# Minibinder design against a Bacteroidota LytTr DNA-binding domain-containing protein

Target sequence: MIFKSEGFSRKLLLKDILYFESIGNDIKVALQNEFIMVPKISISELASHLQHKGFLRIHRSFIINQNQVAAISNHEALIGKISIPVGRSFREAFDHFARQFSAKRLF

Starting binder sequence: SLIRRLLRQIRSLTDHVIDEIAKFREYLASGGSGPPKNDDEVRESPEEFAAYLRFQVNEIRKLIAKLLAALQ

This is the structural model for those sequences.
Amino acid sequence: MIFKSEGFSRKLLLKDILYFESIGNDIKVALQNEFIMVPKISISELASHLQHKGFLRIHRSFIINQNQVAAISNHEALIGKISIPVGRSFREAFDHFARQFSAKRLF
Amino acid sequence: SLIRRLLRQIRSLTDHVIDEIAKFREYLASGGSGPPKNDDEVRESPEEFAAYLRFQVNEIRKLIAKLLAALQ
Repeated sequence: MIFKSEGFSRKLLLKDILYFESIGNDIKVALQNEFIMVPKISISELASHLQHKGFLRIHRSFIINQNQVAAISNHEALIGKISIPVGRSFREAFDHFARQFSAKRLF
Repeated sequence: SLIRRLLRQIRSLTDHVIDEIAKFREYLASGGSGPPKNDDEVRESPEEFAAYLRFQVNEIRKLIAKLLAALQ
């Protein structure tokens, strides 16, 4: 997927993206060791483009990569070492994902 | 330009936190009720908003650590 940041069109592989975050009118694209800022796209608009691509909106400000989730709780998703809170309005969607995540538990 | 980029990122996240606190205060002043106008509106409890602030503070701390390392 190609994002515009700081005057460049930058190609990013979806598997390398940890999460997206809404920052003012912009989107923070979180990578393993850095982030880039993509101007003038709403998180709602981005969520529609990411539908069925392994991403889930769990908070008014966050879309997470489901394939990067290391652990979950009732209130948070752990992406690597980063804990991202679950928003109340997104509870039902997160609970659906959490059931799928927990169903893969070996014991 | 690494130092300048880190300073811009720190300012951007700090300004965002200040704006989010202002939005949360407005939400609390409204009684914290009523239907949301959209999924983007602040609707957190104080505990939930504190979790979001902790996330942001940790991200800012990481940038500060990178800045300090770059200044060595």

All structures and binding effects described here are computed predictions, not measurements.

## Helix 2 and the binder's acidic contacts

The first candidate, Y52W in binder helix 2, is predicted to be unfavorable for binding compared with the starting design, which stays the baseline. The tyrosine hydrogen bonds to target E21 and rests against target H59, S61 and F62. Tryptophan has no hydroxyl and keeps only the contact with F62, while the binder loop loses contacts with target S89 and F90. The larger ring seems to fit less well in this setting.

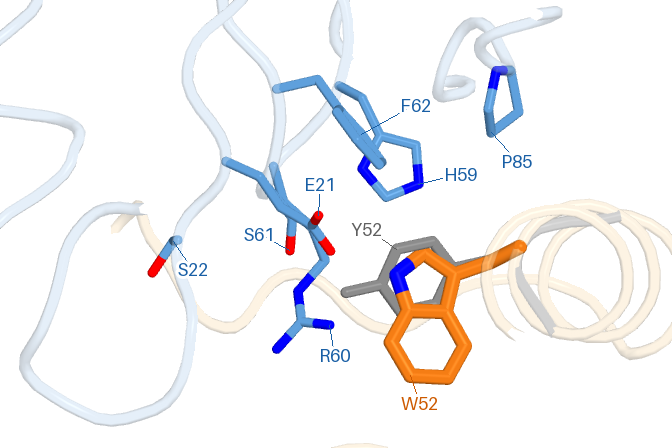
Y52W near target E21, H59, S61 and F62, with the old side chain in gray, the new one in orange and target residues in blue. Throughout, dashed lines are the polar contacts of just the one model drawn; some don't hold up in repeat predictions, and the text doesn't count them.

Should E59N be adopted, the target is expected to be held far more weakly. Binder E59, also in helix 2, forms a salt bridge with K28 on a target strand. Asparagine is shorter and uncharged, so it cannot replace that pairing. The variant cannot be placed reliably on the target, which leaves the lost bridge as a likely but unconfirmed cause. The baseline keeps E59.

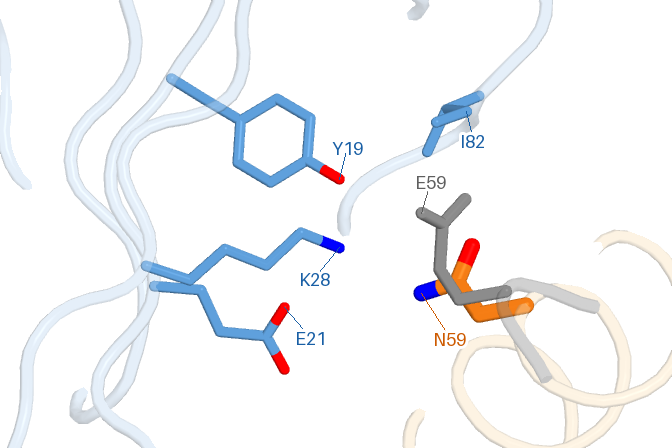
E59N with target Y19, E21, K28 and I82.

Predicted engagement of the target wanes with E44S, in the loop between the binder's helices. The glutamate hydrogen bonds to target H59 and lies along target R60, with which it forms a salt bridge. Serine offers only a hydrogen bond to R60, and nearby contacts with target S89 and F90 disappear. Both reach and negative charge probably matter here, and the edit is dropped.

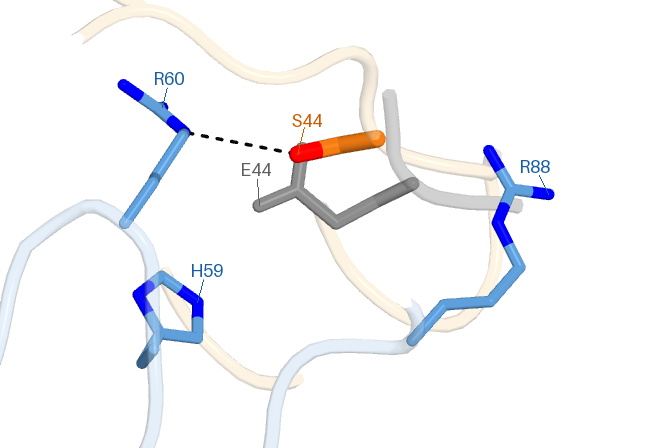
E44S with target H59, R60 and R88.

The variant carrying L13A and E20R, both in helix 1, is modelled as engaging the target far less strongly than the baseline does. Binder L13 only grazes target I23 and F35, while binder E20 forms a salt bridge with target R60. No dependable arrangement of the new complex emerges. Placing arginine opposite arginine plausibly causes repulsion, but shortening the leucine could also contribute. Neither edit is kept.

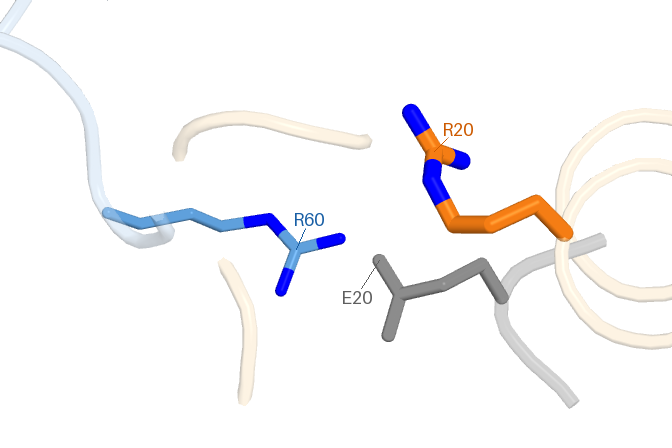
E20R beside target R60.

## The loop and the area around target I23 and E21

The computed effect of the loop edits E41F and V42D on binding is favorable. Binder E41 makes only glancing contact with target R60, whereas phenylalanine settles against it, a common pairing between an aromatic ring and arginine. Binder position 42 gives up its own contact with R60 and hydrogen bonds to target S89. Binder D39 and D40 lose their contacts, including a salt bridge to target R57, and binder N38 meets target S44. The gain cannot be assigned to either edit alone, and both enter the baseline.

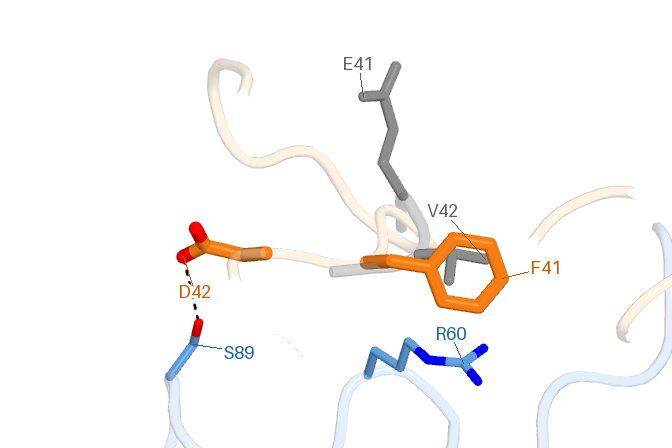
E41F and V42D with target R60 and S89, the old binder laid onto the new pose.

S12R, in helix 1, is predicted to be favorable for binding. The small serine scarcely reaches target I23. Arginine extends far enough to hydrogen bond to that residue's backbone and to form a salt bridge with target D26. Binder L13 also closes against target F35, although binder N38 leaves target S44. The benefit probably comes from giving an unused acidic group on the target a long, positively charged partner. The edit is carried forward.

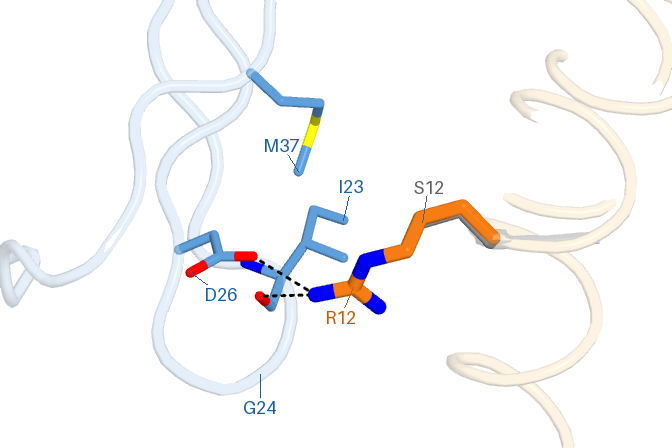
S12R with target I23, G24, D26 and M37.

With Q56G adopted in helix 2, the target is expected to be held more tightly. The glutamine hydrogen bonds to target E21, and glycine makes no lasting contact in its place. About a turn along the helix, however, binder E59 gains a hydrogen bond to target Y19. Removing the side chain may let the helix sit more comfortably against the target strands, but glycine usually destabilizes helices, and the contacts explain the result only in part. G56 joins the baseline.

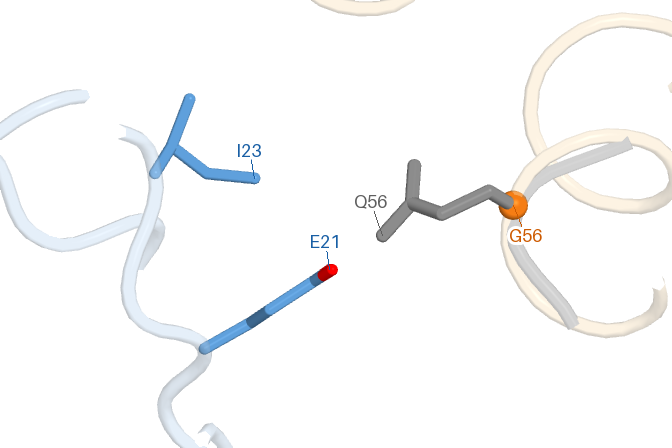
Q56G with target E21 and I23.

Predicted engagement is about unchanged when Y52W is tried on this updated baseline. Tryptophan again loses the hydrogen bond to target E21 and the contact with target S61, but now stays against both target H59 and F62. Binder H16 also gains a hydrogen bond to the backbone of target S22. These differences may offset the losses, and they suggest that the cost of an edit depends on the surrounding design. The baseline retains tyrosine.

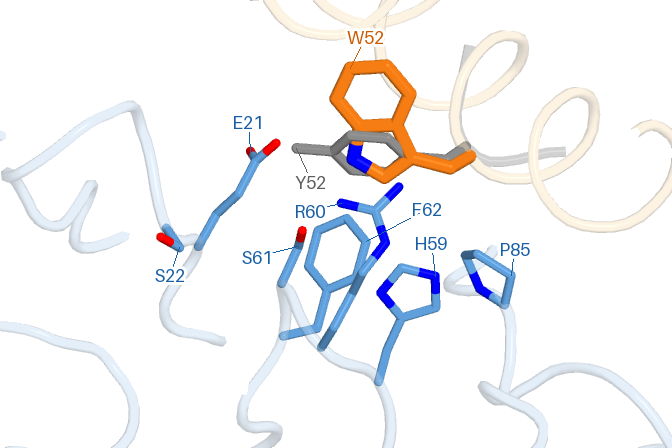
Y52W with target E21, S22, H59, S61 and F62.

The D42N variant is modelled as engaging the target about as strongly as the baseline does. By this stage, D42 in the binder loop only brushes target S89. Asparagine, similar in size but neutral, forms a hydrogen bond with that serine without any clear benefit. The negative charge at this position therefore appears dispensable, though the baseline keeps aspartate.

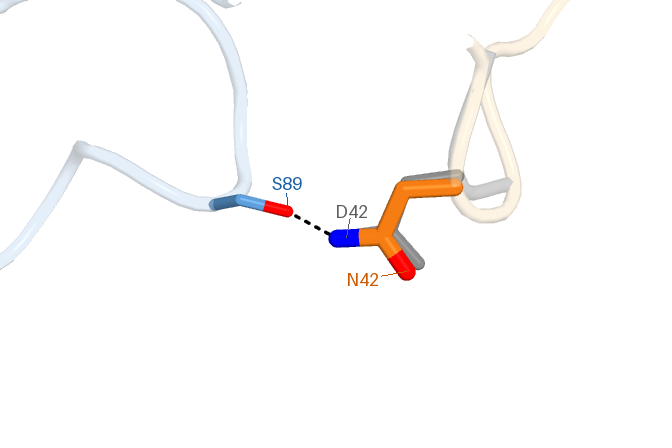
D42N beside target S89.

The computed effect of R12A together with D42G is strongly detrimental. Alanine in helix 1 loses the salt bridge to target D26 and the backbone hydrogen bond to target I23, while glycine in the loop gives up a faint contact with target S89. New contacts elsewhere, including a salt bridge from binder R8 to target E6, do not compensate. The earlier gain from S12R points to the missing arginine, but a more flexible loop could share the blame. Both edits are discarded.

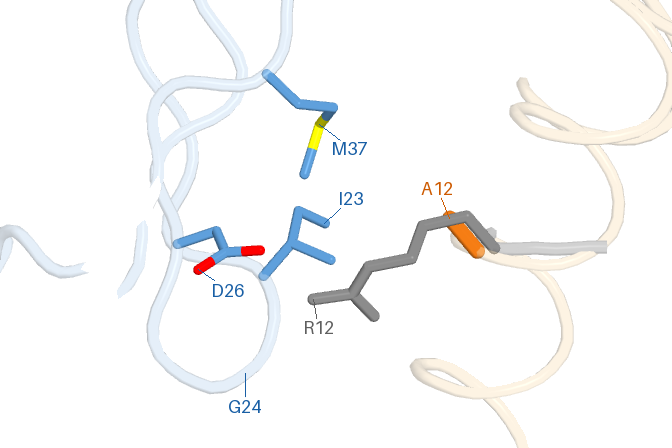
R12A with target I23, G24, D26 and M37.

## The target N33 to F35 stretch and the binder loop

K62Y with K66T, toward the end of helix 2, is predicted to be unfavorable for binding. Binder K62 lightly touches target I82, and binder K66 hydrogen bonds to the backbone of target N33. Neither replacement finds a stable partner. The cause could be the lost contacts, the reduced positive charge or threonine's poor fit to a helix, and this candidate cannot separate them. The lysines stay.

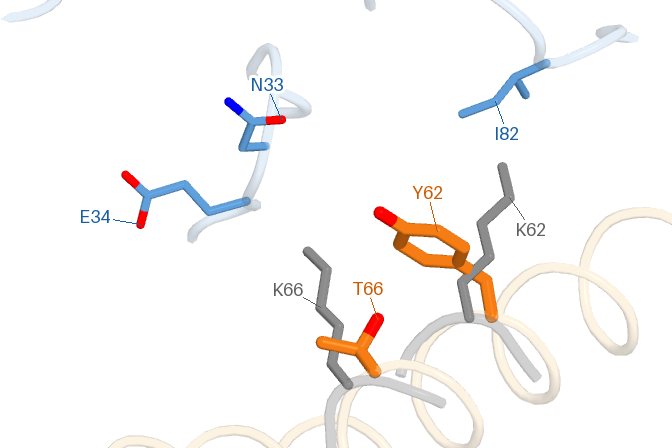
K62Y and K66T with target N33, E34 and I82.

Should Q9V and F41E be adopted together, the target is expected to be held far more weakly. In helix 1, binder Q9 both lies against target F35 and hydrogen bonds to its backbone, and valine preserves only the nonpolar contact. In the loop, returning to glutamate removes the ring that covers target R60. The contacts of binder L13 with target F35 and of binder E59 with target Y19 also vanish. With separate patches disturbed, either edit could dominate, and neither is kept.

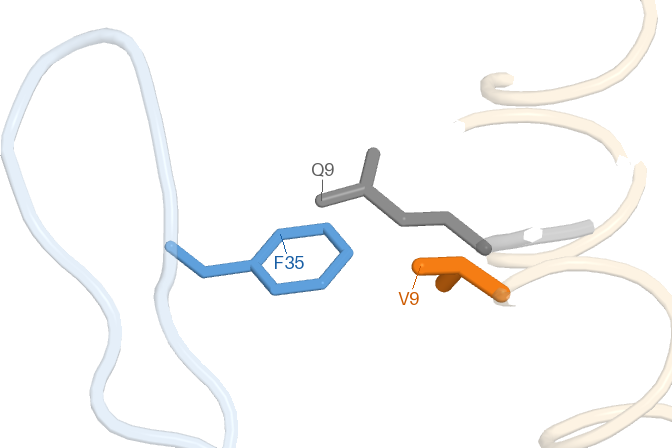
Q9V beside target F35.

Predicted engagement of the target persists essentially unchanged with N38S. Neither asparagine nor serine holds a steady contact from this binder loop position, so exchanging one small polar side chain for another plausibly matters little. Binder R12 picks up a contact with target M37 to no evident advantage, and the baseline stays as it is.

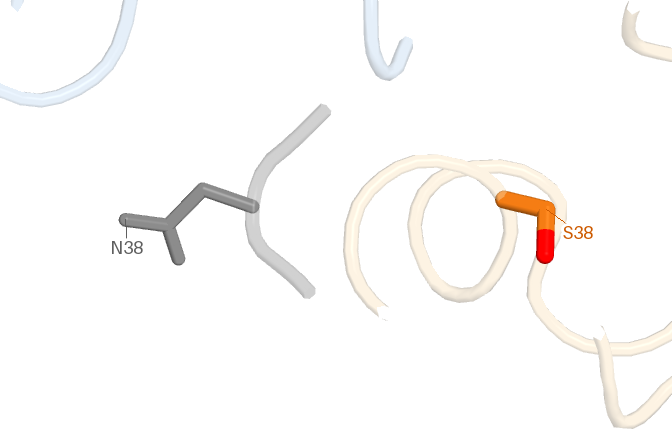
N38S, with the old binder laid onto the new pose and no target residue close enough to draw.

## Helix 2 along the target strands

The Y52F variant is modelled as engaging the target about as strongly as the baseline does. Removing the hydroxyl ends the hydrogen bond to target E21, and the contact with target S61 goes too, but the ring remains against target H59 and F62. Binder H16 gains a hydrogen bond to the backbone of target S22. As with tryptophan on this baseline, aromatic contact seems sufficient without the hydroxyl. Tyrosine is retained.

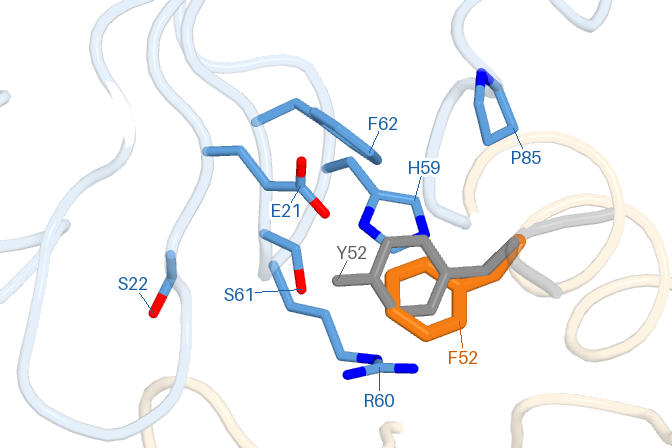
Y52F with target E21, S22, H59, S61 and F62.

The computed effect of E59R on binding is strongly detrimental. The glutamate pairs with target K28 and hydrogen bonds to target Y19. Arginine finds a salt bridge to target E21 instead, but brings its positive charge close to K28. The binder shifts, separating its R12 from target D26 and its L13 from target F35, and breaking the bond from its Y52 to target E21. Together with E59N, this suggests that the site calls for a negative charge. The edit is rejected.

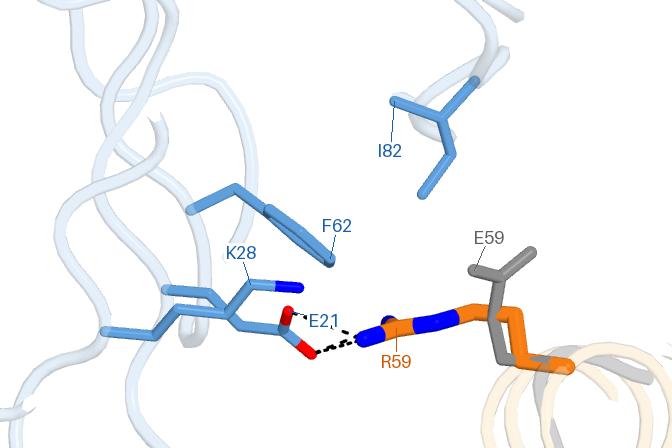
E59R with target E21, K28, F62 and I82, the old binder laid onto the new pose.

A51V with K66I, both in helix 2, is predicted to have little effect on binding. Valine makes fuller contact with target P85 than alanine does, while isoleucine loses the lysine's hydrogen bond to the backbone of target N33. Elsewhere, binder D42 engages target S89 and binder E48 no longer lies against target R88. Gains and losses may cancel, or all may be minor. The bond to target N33 at least appears nonessential, and the baseline is unchanged.

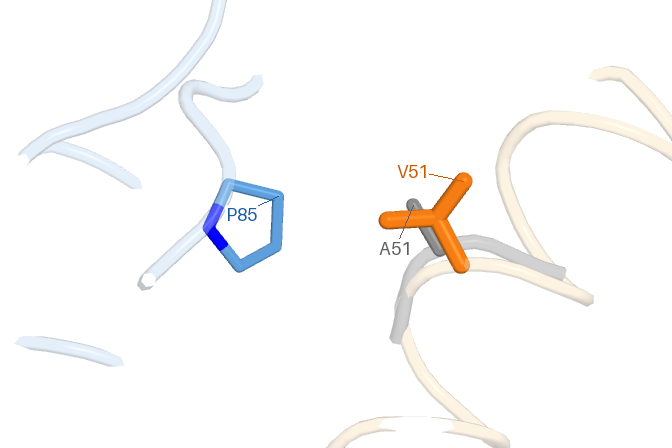
A51V beside target P85.

If E44Y and Y52F are adopted together, the target is expected to be held far more weakly. Position 44 in the binder loop loses its salt bridge to target R60, and the binder takes up a different position altogether. Its Y44 skims target A70, and its F52 lies against target A71, L78 and F107, away from the usual partners. Because Y52F alone is tolerated, E44Y is the likely cause, either by itself or in combination, which agrees with the loss seen for E44S. Neither edit is kept.

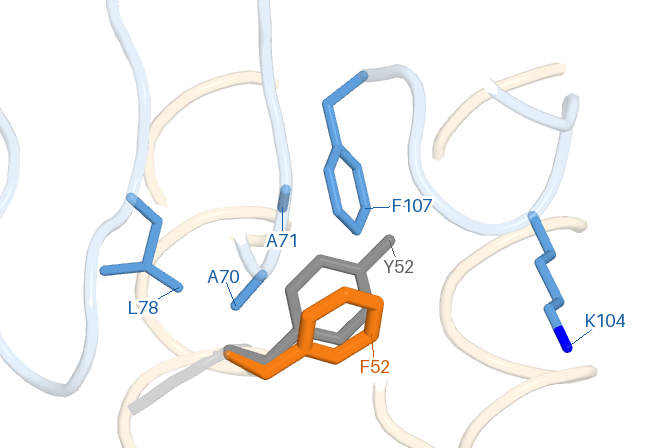
Y52F with target A70, A71, L78 and F107, the old binder laid onto the new pose.

## The whole interface

The best design carries S12R, E41F, V42D and Q56G. It is predicted to bind far better than the starting design, and its interface is modelled with confidence.

Final binder sequence: SLIRRLLRQIRRLTDHVIDEIAKFREYLASGGSGPPKNDDFDRESPEEFAAYLRFGVNEIRKLIAKLLAALQ

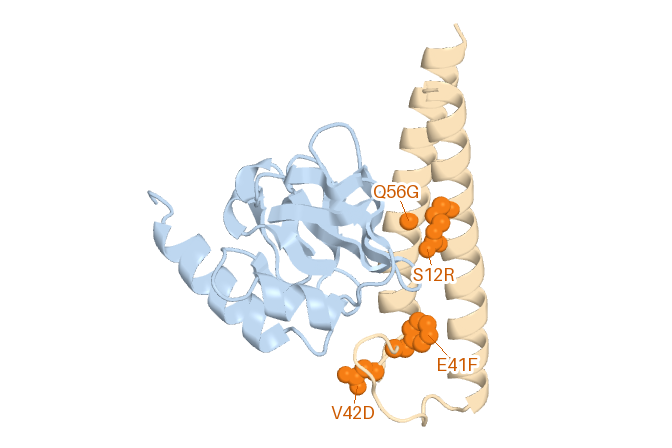
The final complex, with the target in pale blue, the binder in pale orange and the side chains that differ from the start as orange spheres.

The predictions favor a binder that complements the target's charges. That means glutamate at binder position 59 facing target K28 and Y19, and arginine at position 12 reaching target D26 and the backbone of I23. Around target R60, they favor the acidic binder residues E20 and E44 together with the aromatic F41, although the evidence for positions 20 and 41 comes only from paired edits.

Nonpolar contacts fill out the modelled interface. Binder position 52 presents an aromatic ring to target H59 and F62, where tyrosine, phenylalanine and tryptophan are comparable in the final design. Binder Q9, L13 and L63 gather around target F35, binder H16 meets target I23, and binder F55 sits among target Y19, F62, I82 and I84. The roles of H16, F55 and L63 rest on the structure alone, since no candidate edits them. Glycine is favored over glutamine at binder position 56, while positions 38 and 42 tolerate conservative polar changes.

The predictions argue against placing positive charge opposite target K28 or, less certainly, R60, and against removing the acids at binder positions 44 and 59 or shortening the arginine at 12. An added hydrogen bond or nonpolar contact does not by itself improve predicted binding, so new contacts are best sought while keeping these charge pairs intact.